The target is 5-hydroxyisourate hydrolase from Hyphomicrobiales.

Target sequence: MAGLSTHVLDTSNGLPAPGLKIELWSGDGKNLLNEAVTNQDGRTDVPLLSADDASDGFYEIKFFAGDYLTGRGEEDAFYDVISIRFRFDTGRPHHHIPLLLSPFGYSTYRGS

Starting binder sequence: LRRAIRRARRRREREFAKLGIKSKVLKQLFKMMMDDAEIEVSYLDGPTEEQIEAVFENYFPTFLQLKPIIEAVEEALRQ

Co-folded model of the target and the binder:
Amino acid sequence: MAGLSTHVLDTSNGLPAPGLKIELWSGDGKNLLNEAVTNQDGRTDVPLLSADDASDGFYEIKFFAGDYLTGRGEEDAFYDVISIRFRFDTGRPHHHIPLLLSPFGYSTYRGS
Amino acid sequence: LRRAIRRARRRREREFAKLGIKSKVLKQLFKMMMDDAEIEVSYLDGPTEEQIEAVFENYFPTFLQLKPIIEAVEEALRQ
């Protein structure tokens, strides 16, 4: 059983990043599968990919970091869209791929 | 199930406390990871206490790897 979730932490202030647009794409970049906006906890209200829709293979998450940074007052934001392409393995119980974002750097990692 | 989750989280929190971290960003990252671990347990079907413990334990190496990165971000912001 599998699904896909994320969580965005703004590491410049140590708070969740609300209002950040996210798109989920097929691994070949051809199909938009879902879109969401982070809530006040920096999460999406529903998983980006449900277990019923998930298959083995590559997916790409696009974080619209530039719009978020601009919206909180950053002039000339360095980042635009941060893309993370990853392998989804339906043999895992869940995939959690958070983003740690600052104006000048980011980190991502796979949850447990 | 709820008790096993509380025990696993509390064990990780005690290990975190031993690090003596003062950074508010690192404290929030750790909190986020523990909250994420609880959510991940909710996706497991009938988990054993060992499985629950592993979910929480697996975040700790990641936290330790990210710690110097976050510290570098904080140092850069002081400039």
């Amino acid at each position: 059983m599998a699904g896909l979730s994320t969580h965005v932490l703004d590491t410049s202030n140590g708070l969740p990043a609300p209002g950040l647009k996210i798109e989920l794409w097929s691994g070949d970049g051809k199909n938009l599968l879902n879109e969401a906006v982070t809530n006040q906890d920096g999460r999406t209200d529903v998983p980006l990919l449900s277990a019923d829709d998930a298959s083995d293979g590559f997916y790409e998450i696009k974080f619209f970091a530039g719009d978020y940074l601009t919206g909180r007052g950053e002039e000339d934001a360095f980042y635009d869209v941060i893309s993370i392409r990853f392998r989804f393995d339906t043999g895992r119980p869940h995939h959690h791929i958070p983003l740690l974002l600052s104006p000048f750097g980011y980190s991502t990692y796979r949850g447990s | 199930l709820r008790r096993a989750i509380r025990r696993a989280r509390r064990r990780r929190e005690r290990e975190f406390a031993k690090l003596g971290i003062k950074s508010k960003v690192l404290k929030q990252l750790f909190k986020m990871m523990m909250d994420d671990a609880e959510i991940e347990v909710s996706y497991l079907d009938g988990p054993t206490e060992e499985q629950i413990e592993a979910v929480f334990e697996n975040y700790f190496p990641t936290f330790l790897q990210l710690k110097p990165i976050i510290e570098a971000v904080e140092e850069a912001l002081r400039q």

All structures and binding effects described here are computed predictions, not experimental measurements.

## Round 1

The predicted effect of the binder edits Val25→Ala/Tyr59→Glu/Ile70→Val is much weaker binding. Ala25 keeps the target's Thr11 but loses Gly14, and the shorter Val70 leaves Thr11. Tyr59 lay against the target's Gly111 and C-terminal Ser112. Glu59 hydrogen-bonds to Ser112 instead, while the binder's Glu40 loses its bond to that serine's side chain.

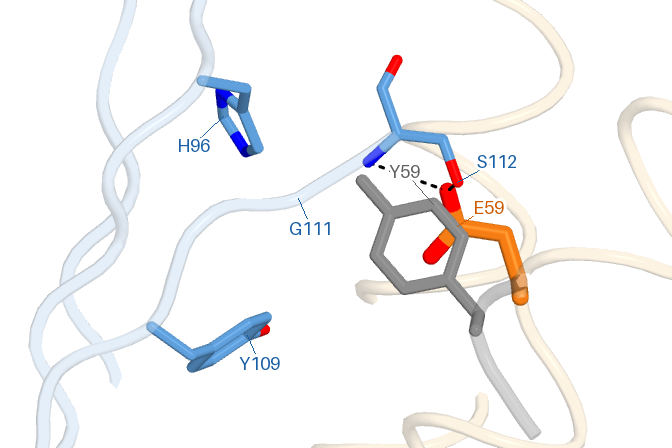
Tyr59→Glu near Gly111 and Ser112, with the old side chain gray, the new one orange and target residues blue. In every panel, a dashed line is a polar contact in that particular model; a bond that most other predictions lack is treated as absent in the text.

## Round 2

There is reason to expect that Val25→Ala/Tyr59→Glu weakens binding. Ala25 only grazes the target, and Glu59 again bonds to the target's Ser112 at the expense of Glu40, perhaps because the two acids compete. The setback is smaller than in round 1, suggesting that shortening Ile70 adds a cost in this setting.

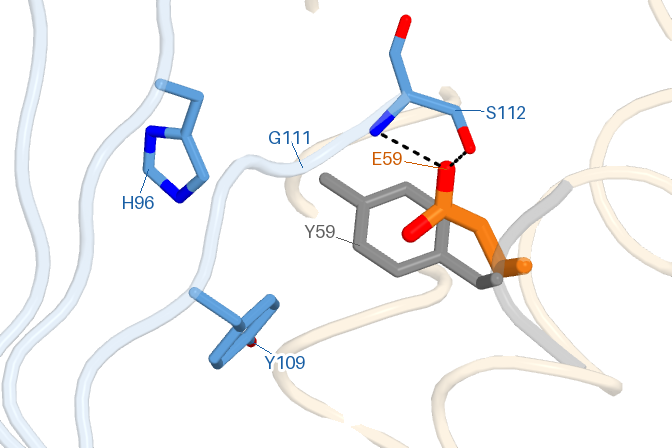
Tyr59→Glu beside the target's His96, Tyr109, Gly111 and Ser112.

## Round 3

Asp36→Lys/Ile39→Leu/Glu40→Pro is predicted to make a far worse binder. The binder's Asp36 hydrogen-bonded to the target's His7 and His96 and formed a salt bridge with Arg43, which Ile39 also touched. The variant has no reliable placement, so its contacts are unknown. Plausibly, lysine is repelled by that arginine and proline disrupts the binder's second helix.

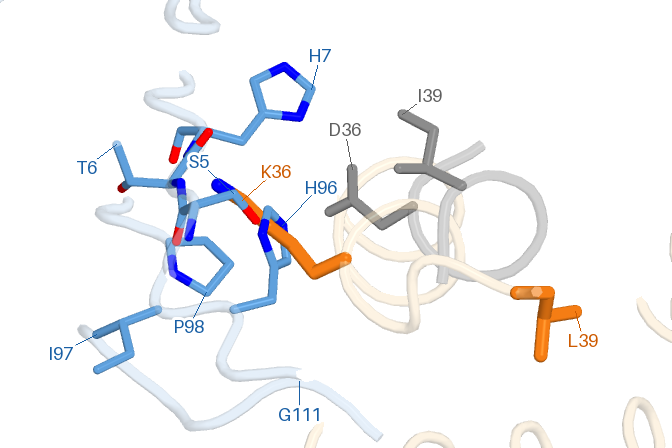
Asp36→Lys/Ile39→Leu laid onto the earlier design's pose, near the target's His7 and His96.

## Round 4

With Met32→Ile/Leu66→Ile/Val73→Ile, predicted affinity goes down. Ile32 still meets the target's His7 and Leu9, and Ile66 still meets Leu100 and Tyr109. However, Ile73 loses the target's Phe104, and the binder's Asp36 loses its bond to His7. These edits preserve hydrophobicity, so shape may be the problem: isoleucine branches close to the backbone and adapts less readily than methionine or leucine.

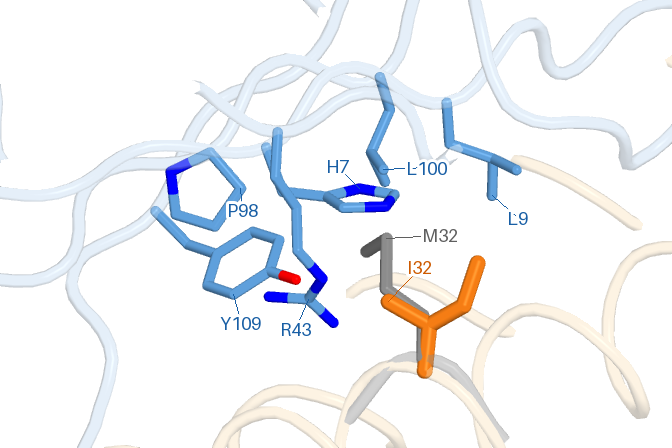
Met32→Ile near the target's His7, Leu9 and Arg43.

## Round 5

Gln28→Phe/Glu40→Asp/Val55→Leu is predicted to destabilize the complex severely. No dependable pose emerges, leaving the cause uncertain. Phenylalanine cannot make Gln28's hydrogen bond to the backbone of the target's Gly14, and aspartate may be too short to reach Ser112 as Glu40 did. Val55 had only brushed that serine.

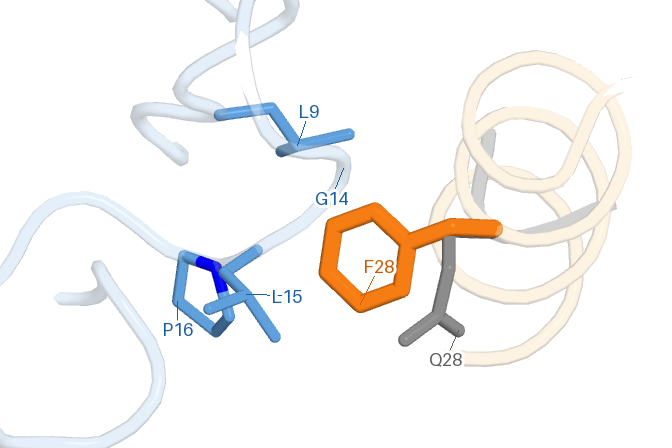
Gln28→Phe beside the target's Leu9, Gly14, Leu15 and Pro16.

## Round 6

If Leu44→Ile/Thr62→Glu/Ala76→Lys is introduced, binding is expected to suffer. Lys76 gains contact with the target's Phe104, but Ile44, in the binder's loop, lets go of the target's Pro93. Glu62 touches the target's Tyr109 as threonine did, though a charge against that ring may be unwelcome.

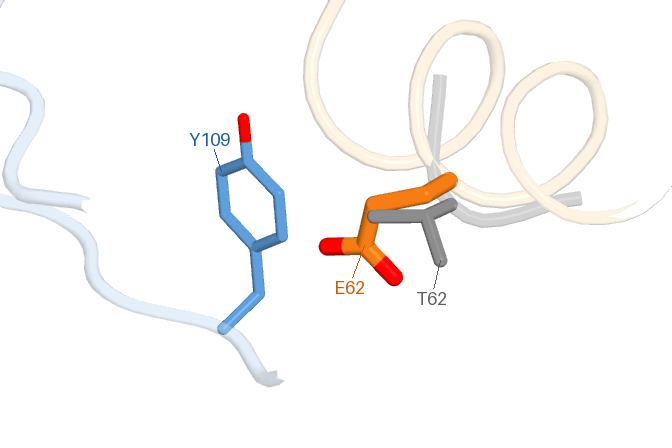
Thr62→Glu next to the target's Tyr109.

## Round 7

The predicted effect of Leu29→Phe/Glu40→Tyr/Ile70→Met is weaker binding. Tyr40 trades hydrogen bonds to the target's Ser112 for one to the His94 backbone. Phe29 keeps the target's Leu9 and Leu100, and Met70 keeps Thr11, but the binder's Leu66 loses Leu100. Crowding in this hydrophobic patch is one possible explanation.

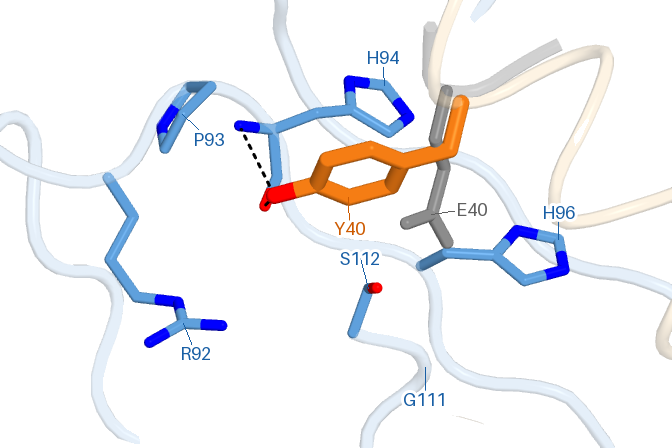
Glu40→Tyr near the target's Pro93, His94 and Ser112.

## Round 8

There is reason to expect that Asp36→Glu/Tyr59→Arg/Leu77→Pro greatly weakens binding. Glu36 keeps its charge, yet bonds to the target's His96 and Tyr109 while abandoning His7 and Arg43, so length seems to matter. Arg59 bonds to the backbone of the target's Gly111. Pro77 gives up leucine's contacts with the target's Ser12 and Phe104 and may fray the third helix.

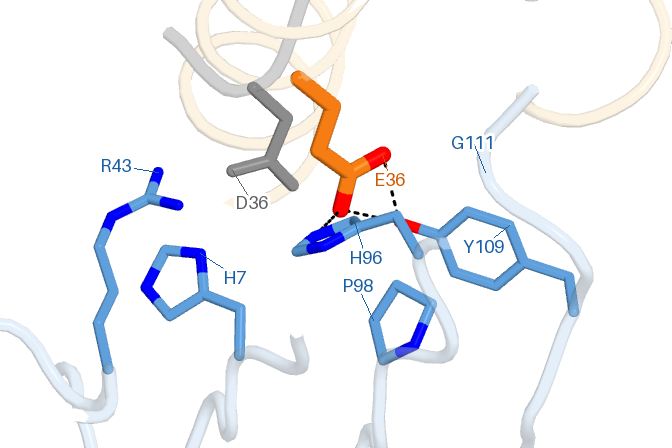
Asp36→Glu among the target's His7, Arg43, His96 and Tyr109.

## Round 9

Gln28→Met/Tyr59→Glu is expected to yield a worse binder. Met28 exchanges the hydrogen bond to the target's Gly14 for nonpolar contact with Leu9 and Gly14. Glu59 again takes over the bond from Glu40 to the side chain of the target's Ser112. The binder's Tyr43 and Leu44 also slip off the target's His94 and Pro93, respectively.

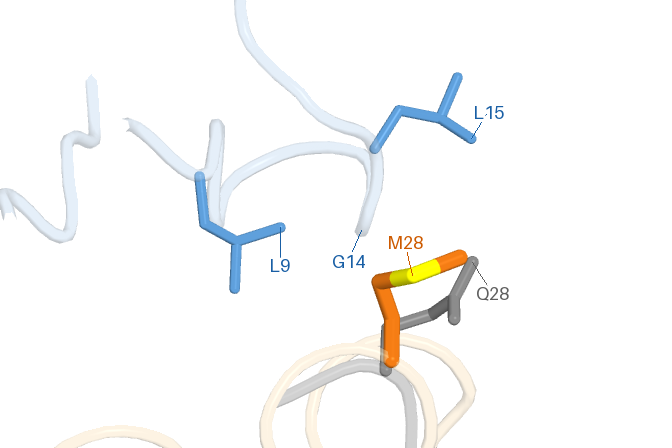
Gln28→Met beside the target's Leu9, Gly14 and Leu15.

## Round 10

With Gln28→Met/Ile70→Val/Ala76→Arg, predicted affinity goes up, making this the best design so far. Met28 now spans the target's Leu9, Gly14 and Pro16, a largely nonpolar surface suited to its flexible chain. The binder's Met32 also reaches Pro16, and its backbone bonds to the target's Arg43. Arg76 rests on the target's Phe104, which alanine did not reach, while Val70 makes little contact. All three edits carry forward, and none can be credited alone.

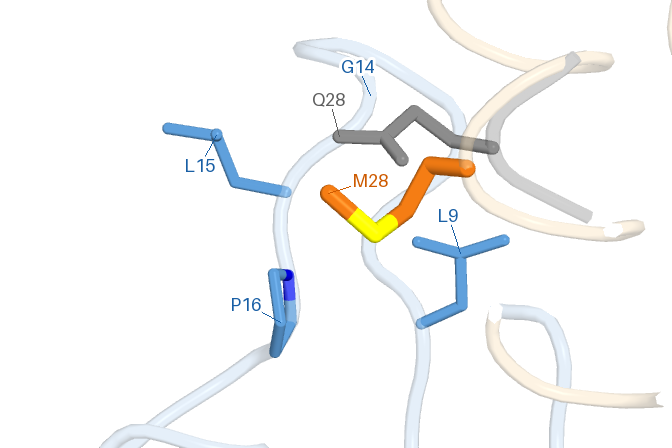
Gln28→Met beside the target's Leu9, Gly14, Leu15 and Pro16.

## Round 11

Val25→His/Val55→Glu/Arg76→His is predicted to destabilize the complex. His25 adds hydrogen bonds to the target's backbone at Thr11, Ser12 and Gly14, Glu55 bonds to Ser112, and His76 stays on Phe104. Meanwhile, the binder's Met32 loses its new contacts with Pro16 and Arg43. Extra hydrogen bonds may not repay the cost of stripping water from polar groups.

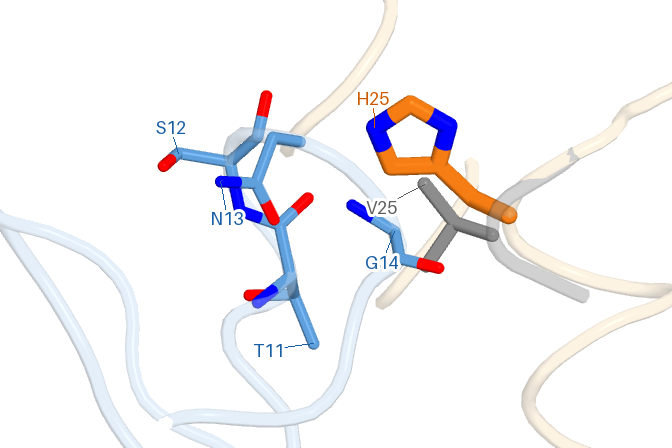
Val25→His against the target's Thr11, Ser12, Asn13 and Gly14.

## Round 12

If Val25→Ala/Glu40→Tyr is introduced, binding is expected to improve, and both edits join the best design so far. Tyr40 gives up glutamate's bond to the backbone of the target's Ser112 but covers Pro93, His94 and Ser112, a surface that may suit a broad ring. Ala25 retains only the target's Thr11, while the binder's Lys24 gains the target's Leu15. Both edits appeared in earlier setbacks, so their companions evidently matter.

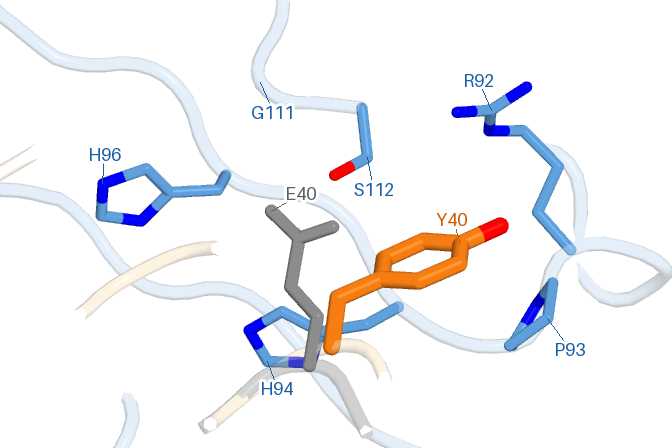
Glu40→Tyr near the target's Pro93, His94, His96 and Ser112.

## Round 13

The predicted effect of Met33→Ile/Asp36→Asn/Leu77→Lys is much weaker binding. The variant cannot be placed with confidence, so explanations are tentative. Asn36 lacks the charge for a salt bridge with the target's Arg43. The other edits replace Met33, which touched the target's Tyr109, and put a charge where Leu77 met Phe104.

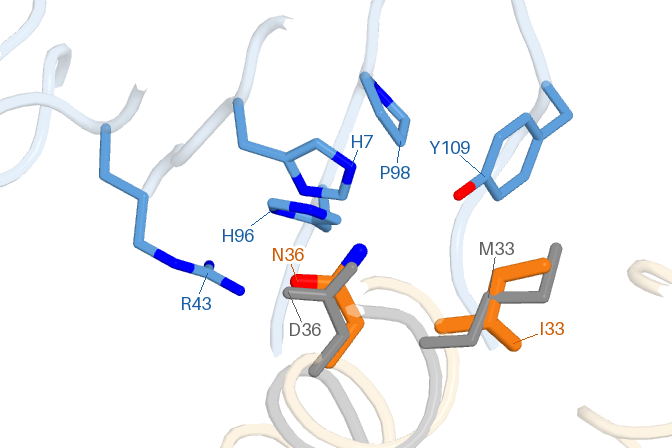
Asp36→Asn/Met33→Ile laid onto the earlier design's pose, near the target's His7, Arg43, His96 and Tyr109.

## Round 14

There is reason to expect that Tyr59→Glu/Pro61→Ala/Glu75→Ala strengthens binding, and all three edits enter the best design so far. Glu59 keeps the hydrogen bonds that Tyr59 now makes to the target's Ser112 but loses its packing, and the binder's Met32 regains the target's Pro16. Unlike in earlier rounds with Glu59, there is no Glu40 to compete with. Neither alanine has a stable contact with the target, though replacing proline may steady the third helix.

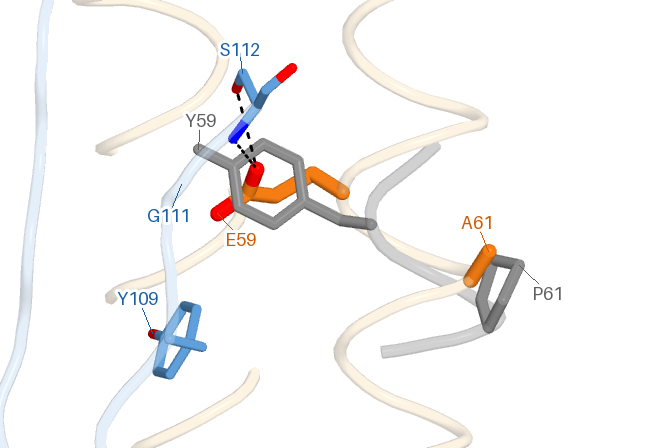
Tyr59→Glu/Pro61→Ala with the target's Tyr109, Gly111 and Ser112.

## Round 15

Met28→Thr/Ala37→Val/Tyr43→Arg is predicted to give a worse binder. Thr28 stays on the target's Leu9 and Pro16 and bonds to the Gly14 backbone, while Val37 gains contact with Ser112. Tyr43 covered the target's Met1, Ala2, Pro93 and His94, whereas arginine in its place keeps only Met1. The binder's Leu44 also leaves Pro93, so lost coverage of that loop may explain the decline.

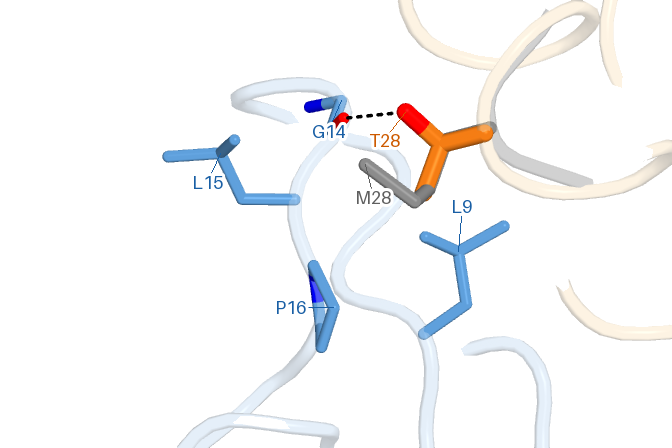
Met28→Thr beside the target's Leu9, Gly14, Leu15 and Pro16.

## Round 16

With Leu66→Ile/Ile69→Glu/Arg76→Leu, predicted affinity goes down. Ile66 keeps the target's Tyr109 but loses Leu100, and Leu76 no longer holds Phe104. Glu69 adds a hydrogen bond to the target's Ser107, which apparently does not make up for the lost packing.

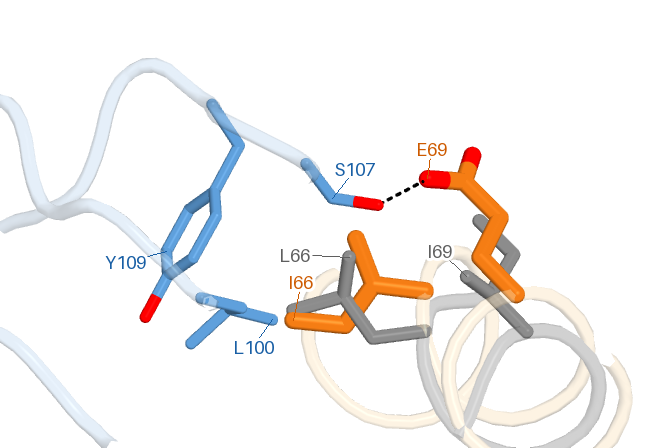
Leu66→Ile/Ile69→Glu near the target's Leu100, Ser107 and Tyr109.

## Round 17

Ala25→Thr/Asp36→Gln/Ala37→Gln is predicted to destabilize the complex. Thr25 sits more closely against the target's Thr11 and Gly14, but neither glutamine makes lasting contact. Losing Asp36's links to the target's His7, His96 and Arg43 is the most plausible cause.

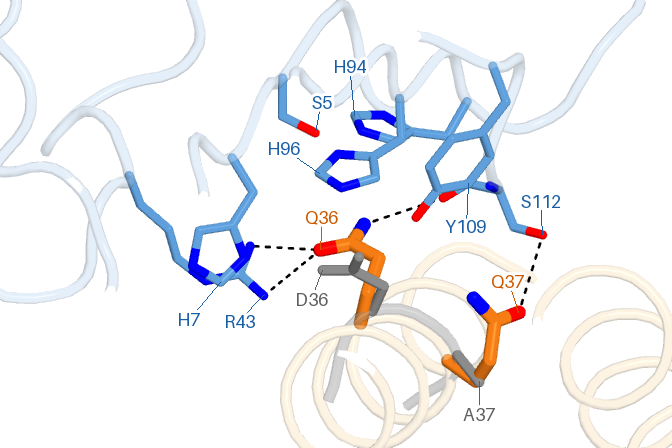
Asp36→Gln/Ala37→Gln near the target's His7, Arg43, His96 and Ser112.

## What the predictions favor

The best design overall comes from round 14 and is predicted to bind far better than the start, with a confidently modelled interface. It carries Val25→Ala/Gln28→Met/Glu40→Tyr/Tyr59→Glu/Pro61→Ala/Ile70→Val/Glu75→Ala/Ala76→Arg.

Final binder sequence: LRRAIRRARRRREREFAKLGIKSKALKMLFKMMMDDAEIYVSYLDGPTEEQIEAVFENEFATFLQLKPIVEAVEARLRQ

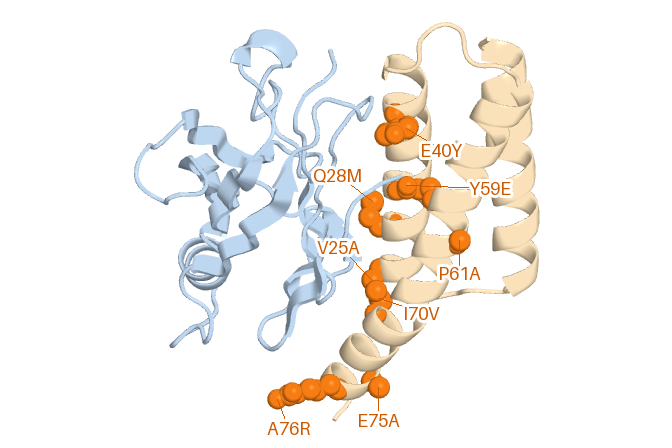
The final complex, with the target pale blue, the binder pale orange and side chains that differ from the start as orange spheres.

The predictions favor a short acid at binder position 36, facing the target's His7, His96 and Arg43. Every variant replacing Asp36 fares worse, although each carries other edits too.

Around that anchor, they favor nonpolar coverage. The binder's Met28, Leu29 and Met32 cover the target's Leu9 and its surroundings, while Met33, Thr62 and Leu66 meet Tyr109, with Leu29 and Leu66 also on Leu100. At one end, the binder's Tyr40, Tyr43 and Leu44 cover the target's Pro93 and His94 loop. At the other, the binder's Val73, Leu77 and long Arg76 surround the target's Phe104. Glu59 bonds to the target's Ser112, but appears in an improved design only once Glu40 is gone, and alongside Ala61 and Ala75.

The predictions discourage new prolines in the helices, isoleucine in place of the interface leucines and methionines, and hydrogen bonds gained at the expense of packing. Because the edits come in groups, these preferences are inferences, and several depend on the neighboring residues.